The starting design was an antibody Fv modelled against the malonate decarboxylase acyl carrier protein of Bradyrhizobium diazoefficiens.

Target: MEDLSFRHPVRARADGARRSAIVGIVASGNLEVLVERVLPDAECAIDIKTAAVGFGEVWRAVIGDFVERYSPGGLKFSINDGGARPDTVSLRLAQAVRSIAENGQ

Starting design: VH: QVQLVQSGAEVKKPGASVKVSCKASGYTSTSYLIHWVRQAPGQGLEWMGYIYFDSGNANYHQNFKDRVTMTRDTSISTAYMELSRLRSDDTAVYYCAREELGYYPPHAFSPWGQGTTVTVSS VL: DIVMSQSPSSLSASVGDRVTITCKSSQSLYVLIRNINLLAWYQQKPGKSPKLLIYWADKLESGVPDRFSGSGSGTDFTLTISSLQPEDFATYYCQQSLRLFTFGQGTKLEIK

A model of the two together, with the target as the first chain:
Amino acid sequence: MEDLSFRHPVRARADGARRSAIVGIVASGNLEVLVERVLPDAECAIDIKTAAVGFGEVWRAVIGDFVERYSPGGLKFSINDGGARPDTVSLRLAQAVRSIAENGQ
Amino acid sequence: QVQLVQSGAEVKKPGASVKVSCKASGYTSTSYLIHWVRQAPGQGLEWMGYIYFDSGNANYHQNFKDRVTMTRDTSISTAYMELSRLRSDDTAVYYCAREELGYYPPHAFSPWGQGTTVTVSS
Amino acid sequence: DIVMSQSPSSLSASVGDRVTITCKSSQSLYVLIRNINLLAWYQQKPGKSPKLLIYWADKLESGVPDRFSGSGSGTDFTLTISSLQPEDFATYYCQQSLRLFTFGQGTKLEIK
Repeated sequence: MEDLSFRHPVRARADGARRSAIVGIVASGNLEVLVERVLPDAECAIDIKTAAVGFGEVWRAVIGDFVERYSPGGLKFSINDGGARPDTVSLRLAQAVRSIAENGQ
Repeated sequence: QVQLVQSGAEVKKPGASVKVSCKASGYTSTSYLIHWVRQAPGQGLEWMGYIYFDSGNANYHQNFKDRVTMTRDTSISTAYMELSRLRSDDTAVYYCAREELGYYPPHAFSPWGQGTTVTVSS
Repeated sequence: DIVMSQSPSSLSASVGDRVTITCKSSQSLYVLIRNINLLAWYQQKPGKSPKLLIYWADKLESGVPDRFSGSGSGTDFTLTISSLQPEDFATYYCQQSLRLFTFGQGTKLEIK
């Protein structure tokens, strides 16, 4: 088990007013993401607990691309990863952003 | 120490609107939500919605979304809740409450305002 | 909406008693990533605003006496007062914060 943490400045607040959301599940080859709208608008944070040790550079690249594409300002992502592939990680992060962008629940 | 001070009691007729204010005083963090919660006489607590104080974005409970508007004025550290088309079952104490945000948020409300009694009667 | 059910609706107890109030949610409130439950307990004295006692199901808010404790996980939660004091006469509410916010209906604690 490995813990990783990334923090990024961003240009814009993530869309929507929803306070939090959960997507995915912790399973082999999959991940669960808790997203919370709890940080200042100009930054985001991504904390990861992963079953796959030694992939820090892959995570940095995947997270960097995600942040550039979505500008998730104000959001903290907490990830529990069961060894998901990069494309699954990107899918779940995009789902998390879409879920928290919804108004009302 | 942060305190939330609300505007005074209101008496309204059915069909009117009410706007309740909630002023933060003391030292405050930069990131927080203001929630609005009401309590009818002898009843429990009913969550109405929240507003992000910094951005002004609001999220409303489905039961109120057509009648409630939440706003804020950052220059005087004050949040507002306006409820329109009032009816007698809107008679309640209306509370504002703060949710502190941050890296390890409690997901809970502290402190609460003192409450504002709104009475709707013919 | 996640439904929160408290029991009992009211109870009477004597000073010094151990008091237990329960809260059930219609869905699990456990968040595996953070190993926390998104449940809070509030105390409301007559004529006063609510006061936060417990967050994350078992974390005592600063300034709250340690005779108050919270326990449980998933769907079943308990607030315990280990030795009831006269000032604990109040109504107690649980609250979930997993999907928006829902309060339980309240438990009124009266002193015999």

All structures and binding changes here are computed predictions, not laboratory observations. H: and L: mark the binder's heavy and light chains, target residues have no prefix, and numbering is sequential along each chain.

The Fv sat across several target strands and an adjoining loop. H:Tyr50 and H:Glu99 held the loop's Arg19, while H:Tyr52 and H:Gly102 hydrogen-bonded to the backbone of Arg37 and Val38, respectively. L:Ile33 rested on the strands, and L:Arg34 formed a salt bridge with Glu36.

## Step 1: H:N57W

H:Asn57, in CDR-H2, lay against Arg13 and Ala17. Tryptophan was predicted to diminish binding greatly, so the starting design remained the current lead. No reliable pose emerged; the indole was perhaps too bulky to fit beside this loop.

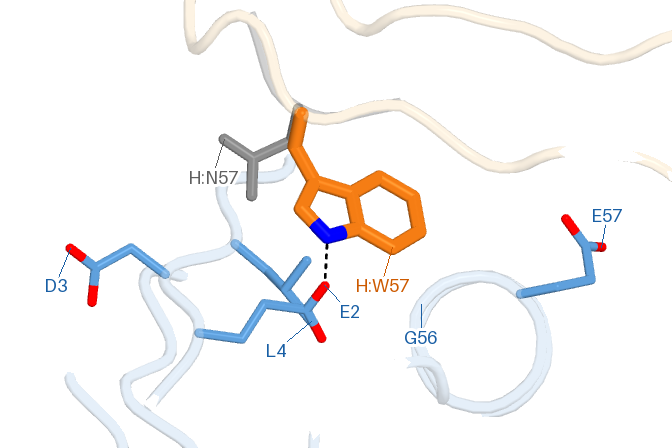
H:N57W with target Glu2, Asp3 and Leu4, the old binder overlaid on the new pose (old side chain gray, new orange, target blue). Dashes in these pictures mark polar contacts in a single prediction; the text goes by what most predictions agree on, which may be fewer bonds.

## Step 2: L:L32M

In CDR-L1, L:Leu32 only grazed Val26, Glu32 and Asn80. Predicted binding was essentially unchanged, and the replacement was not kept. Methionine merely brushed Asn80, suggesting that neither hydrophobic side chain contributed much in this setting.

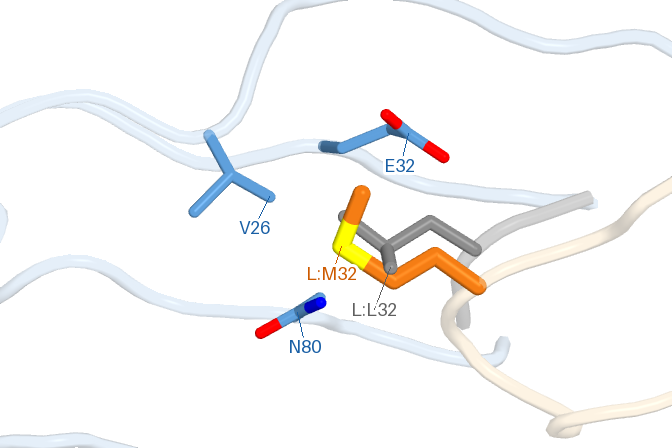
L:L32M with target Val26, Glu32 and Asn80.

## Step 3: H:N57A

This replacement shortened H:Asn57, the neighbour of Arg13 and Ala17. It was predicted to boost binding and gave the current lead. Alanine kept the Ala17 contact, while H:His107 gained packing and a hydrogen bond with Arg19. A smaller side chain may have let the target loop settle more comfortably.

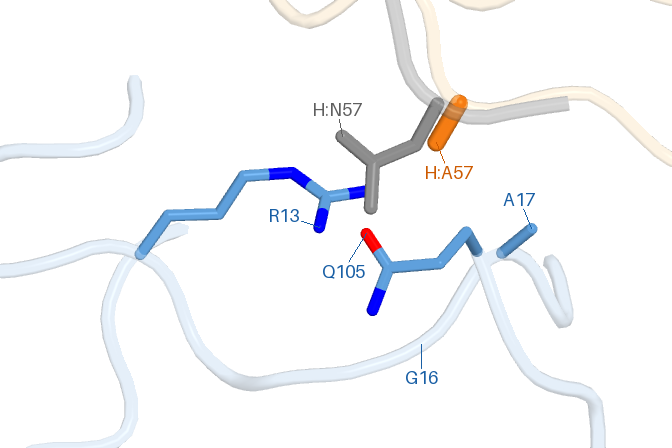
H:N57A with target Arg13, Gly16 and Ala17.

## Step 4: H:G102F + L:I33A

H:Gly102 shared a backbone hydrogen bond with Val38, and L:Ile33 covered Glu32 to Leu34 and Ser78 to Asn80. The pair was predicted to diminish binding sharply and was dropped. No dependable pose showed why. Phenylalanine might have disturbed the backbone pairing, but the replacements were not tested separately.

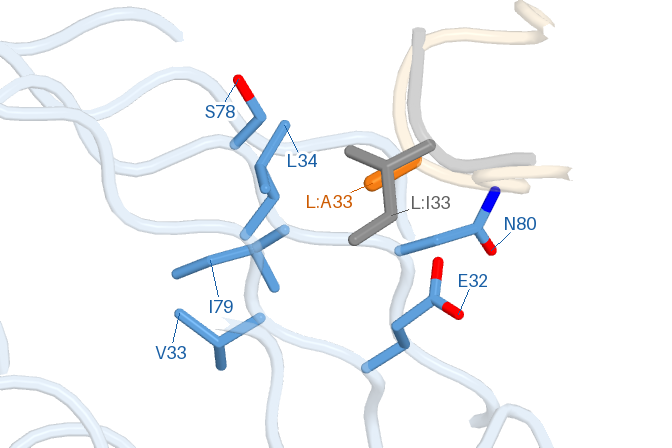
L:I33A with target Glu32, Leu34, Ser78 and Asn80.

## Step 5: H:Y52L + H:A57E + H:H107Y + L:R99L

H:Tyr52 hydrogen-bonded to Arg37's backbone, H:Ala57 touched Ala17, H:His107 bonded to Arg19 and Glu36, and L:Arg99 sat near the like-charged Arg18. Predicted binding diminished steeply, leaving the current lead in place.

H:Leu52 touched Ala17 and Arg37 but had no hydroxyl to bond with. H:Glu57 still met Ala17, H:Tyr107 bonded only to Glu36, and L:Leu99 reached Gln105. Hydrogen bonds to Arg7 and Arg13 also disappeared, so several polar losses may have added up.

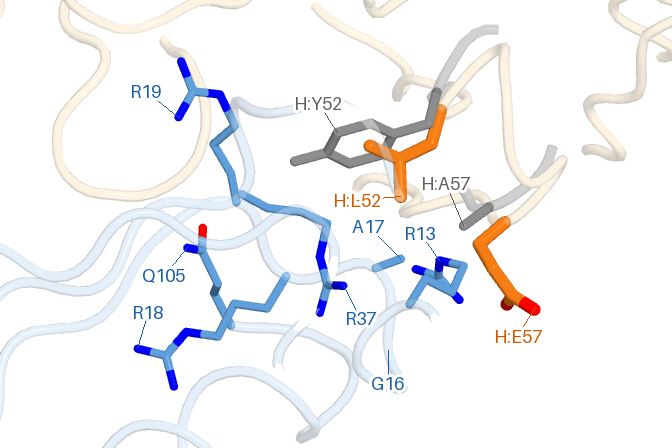
H:Y52L + H:A57E with target Arg13, Ala17 and Arg37.

## Step 6: L:L32M + L:R34K

L:Leu32 skimmed Val26, Glu32 and Asn80. L:Arg34 touched Leu34 and paired with Glu36, close to positively charged Lys76. The combination was predicted to boost binding slightly and became the current lead.

Methionine brushed Asn80, while lysine kept both favorable contacts without the close approach to Lys76. Since L:L32M alone had been neutral, lysine was the likelier contributor, possibly through reduced repulsion.

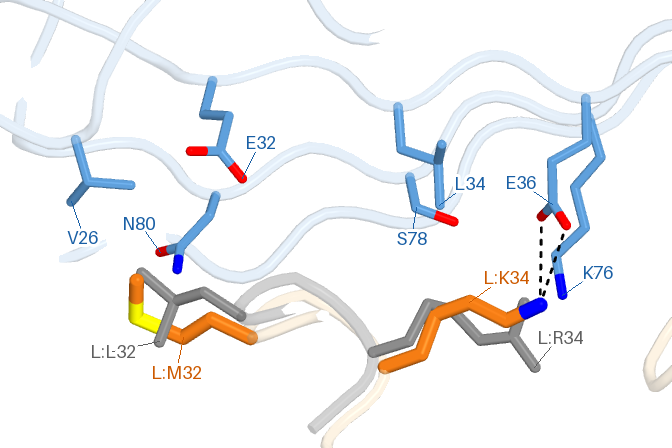
L:L32M + L:R34K with target Leu34, Glu36, Lys76 and Asn80.

## Step 7: H:Y52M

H:Tyr52 leaned on Arg37 and hydrogen-bonded to its backbone. Methionine was predicted to diminish binding severely and was discarded. The complex could not be placed with confidence. Presumably a flexible chain could not substitute for a rigid ring tipped with a hydroxyl.

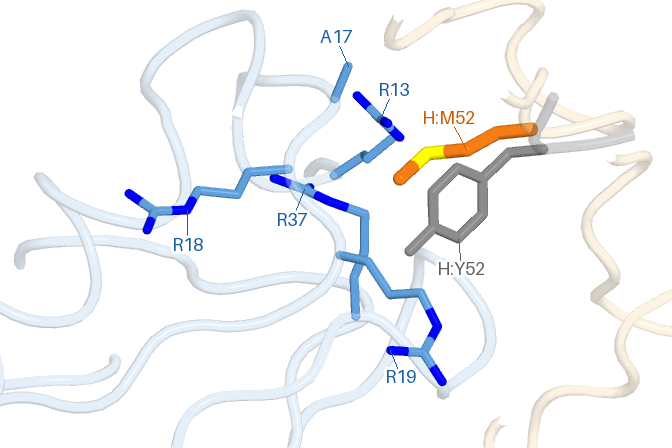
H:Y52M with target Ala17, Arg19 and Arg37.

## Step 8: H:A57E + L:R99L

H:Ala57 touched Ala17, whereas L:Arg99 now had no consistent partner. Together the replacements were predicted to diminish binding, and the current lead stood.

Glutamate added a salt bridge to Arg13, and leucine made no lasting contact. Meanwhile H:Ser55 lost its hydrogen bond to Arg13 and H:Tyr103 left Ala45, losses that may have outweighed the new charge pair.

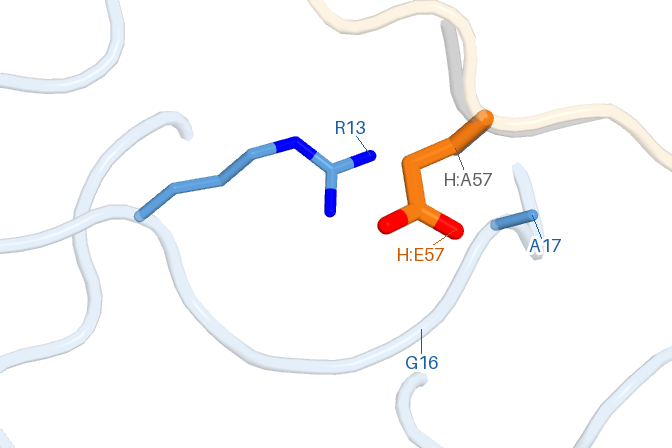
H:A57E with target Arg13, Gly16 and Ala17.

## Step 9: H:S31N + H:A57E + L:I33A + L:N35D

H:Ser31 grazed Pro40, H:Ala57 met Ala17, and L:Ile33 covered Glu32, Leu34, Ser78 and Asn80; L:Asn35 had no regular contact. This set was predicted to boost binding, and all four were carried forward.

H:Asn31 hydrogen-bonded to Val38's backbone, H:Glu57 lay against Arg13 and Ala17, and L:Asp35 stayed unengaged. L:Ala33 bonded to Glu32 through its backbone, as L:Val31 reached Leu34 and L:Met32 reached Val26. New hydrogen bonds and a closer-fitting CDR-L1 plausibly helped, though no single replacement could be credited. Alanine's acceptance here made H:G102F the stronger suspect in step 4.

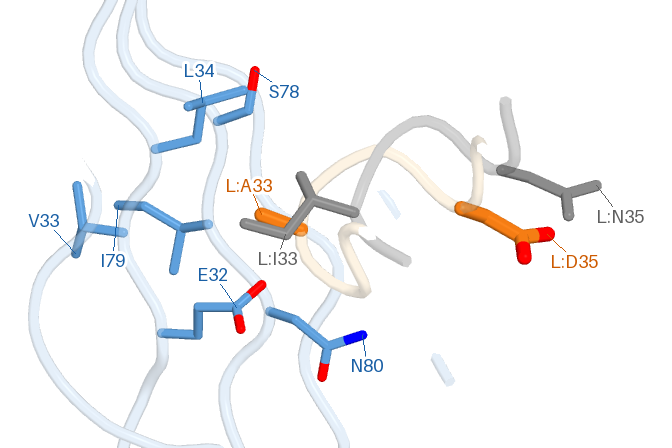
L:I33A + L:N35D with target Glu32, Leu34, Ser78 and Ile79.

## Step 10: H:N31H + H:Y104D

H:Asn31 bonded to Val38's backbone, and H:Tyr104 scarcely reached Lys76. Predicted binding held level, so neither replacement was kept. Histidine preserved the bond and rested against Val38 and Leu39, while aspartate formed a salt bridge with Lys76. Losing the H:Ser55 bond to Arg13 and the H:Tyr103 contact with Ala45 may have offset these gains.

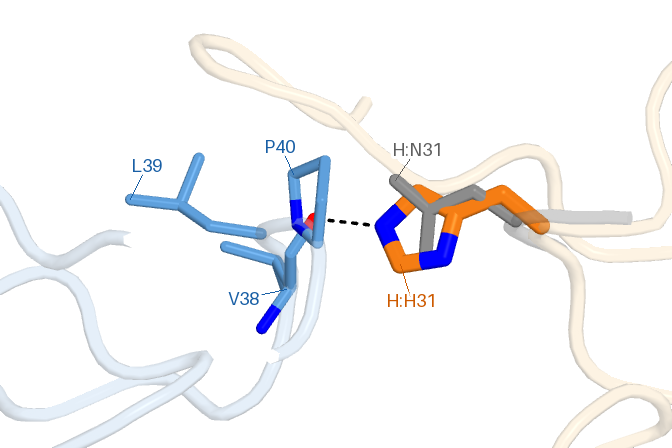
H:N31H with target Val38, Leu39 and Pro40.

## Step 11: H:H107Y + L:V31I

H:His107 touched Arg19 and bonded to Glu36; L:Val31 rested on Leu34. The pair was predicted neither to boost nor to diminish binding appreciably, and was set aside. Tyrosine hydrogen-bonded to both Arg19 and Glu36, but isoleucine only skimmed Ile22 and Leu34, and L:Met32 lost contacts. Gains in one loop possibly balanced losses in another.

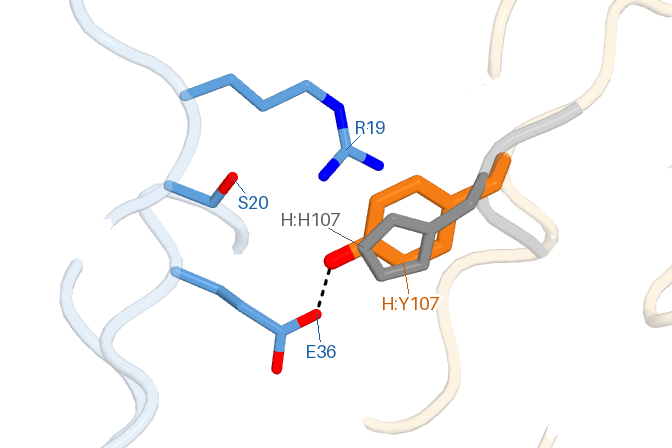
H:H107Y with target Arg19, Ser20 and Glu36.

## Step 12: H:Y52F + H:G102L + L:M32R + L:F101Y

H:Tyr52 and H:Gly102 bonded to the backbone of Arg37 and Val38. L:Met32 contacted Val26, Glu32 and Asn80, and L:Phe101 grazed Arg19. Modelled binding diminished drastically, and nothing was retained.

There was no trustworthy pose to inspect. Removing the tyrosine hydroxyl or giving glycine a side chain could have disrupted the hold on that strand, but the other replacements could not be excluded.

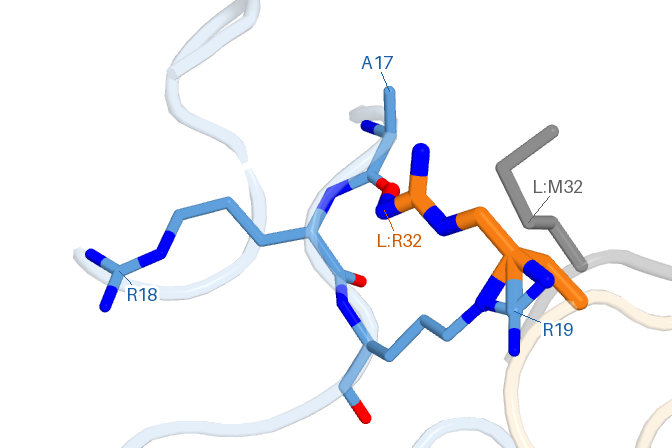
L:M32R with target Ala17, Arg18 and Arg19, the old binder overlaid on the new pose.

## Step 13: H:H107Q

H:His107, in CDR-H3, lay against Arg19 and hydrogen-bonded to Glu36. Glutamine left predicted binding about the same and was not adopted. It kept the Arg19 contact without the Glu36 bond, suggesting that this bond was dispensable.

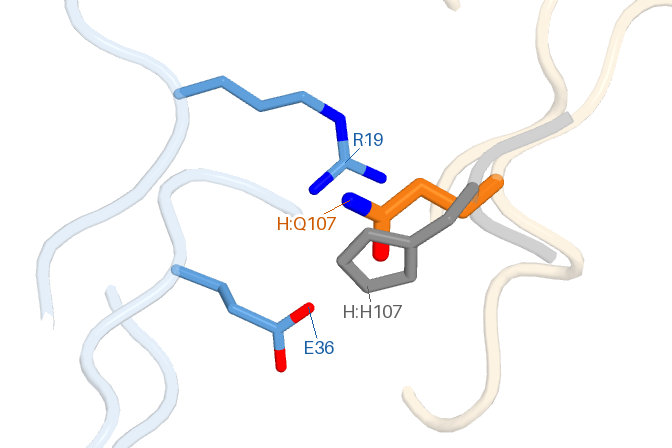
H:H107Q with target Arg19 and Glu36.

## Step 14: H:E99A + H:P105D + L:A33S + L:F101Y

H:Glu99 formed a salt bridge with Arg19, which L:Phe101 brushed. H:Pro105 touched Val38, and L:Ala33 met Glu32, Ser78 and Ile79. These replacements were predicted to diminish binding heavily and were rejected.

The pose was too uncertain to interpret. Removing Arg19's charge partner and placing a carboxylate beside hydrophobic Val38 were both plausible costs, neither tested alone.

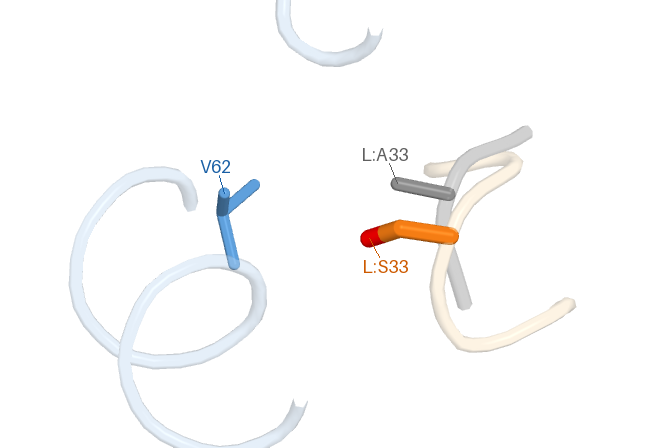
L:A33S with target Val62, the old binder overlaid on the new pose.

## Step 15: L:D35G

L:Asp35 had no persistent target contact. With glycine, predicted binding hardly moved, and the current lead stayed. Glycine was equally unengaged, although L:Arg99 and L:Leu100 gained contacts with Gln105. The aspartate had probably contributed little.

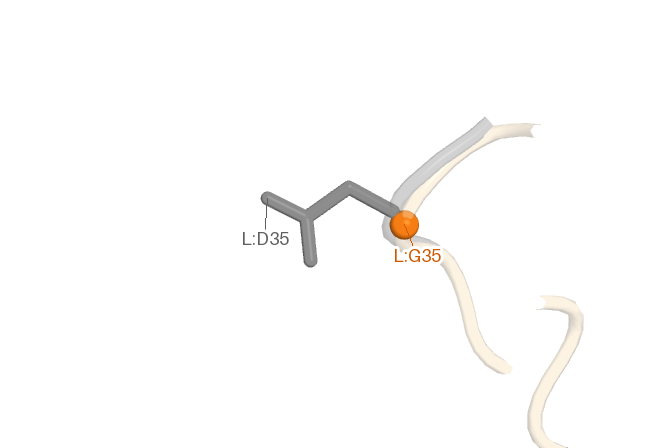
L:D35G, with no target residue near enough to draw.

## What the predictions favored

The design from step 9 ranked highest, with far better predicted binding than the start. It differed from the start by H:S31N + H:N57E + L:L32M + L:I33A + L:R34K + L:N35D, and its interface was modelled with confidence.

Final design: VH: QVQLVQSGAEVKKPGASVKVSCKASGYTSTNYLIHWVRQAPGQGLEWMGYIYFDSGEANYHQNFKDRVTMTRDTSISTAYMELSRLRSDDTAVYYCAREELGYYPPHAFSPWGQGTTVTVSS VL: DIVMSQSPSSLSASVGDRVTITCKSSQSLYVMAKDINLLAWYQQKPGKSPKLLIYWADKLESGVPDRFSGSGSGTDFTLTISSLQPEDFATYYCQQSLRLFTFGQGTKLEIK

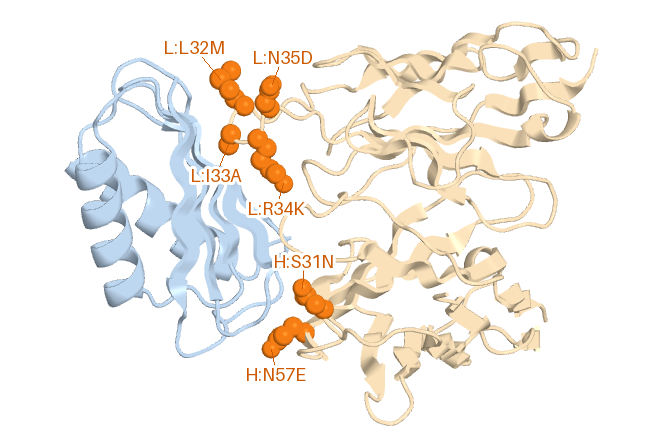
The final complex, with the target pale blue, the binder pale orange and side chains that differ from the start as orange spheres.

The predictions favored a binder that hydrogen-bonded to the target backbone at Arg37 and Val38, using tyrosine at H:52, glycine at H:102, and asparagine or histidine at H:31. Of these, only the tyrosine was tested by a lone replacement. H:Tyr50 and acidic H:Glu99 held Arg19, while H:Tyr103 spread across Arg7, Ala45 and Lys76.

On the light chain, the preferred arrangement combined hydrophobic L:31 and L:32, a small L:33, and lysine at L:34 paired with Glu36, although that lysine ended up near Lys76. H:107 and L:35 were tolerant. At H:57, alanine outranked asparagine, while designs with glutamate varied with the accompanying replacements.

The predictions argued against tryptophan at H:57 and against giving up H:Tyr52, and more tentatively against bulk at H:102, removing the charge at H:99 or adding one at H:105. New salt bridges brought no predicted benefit where existing contacts were lost alongside them.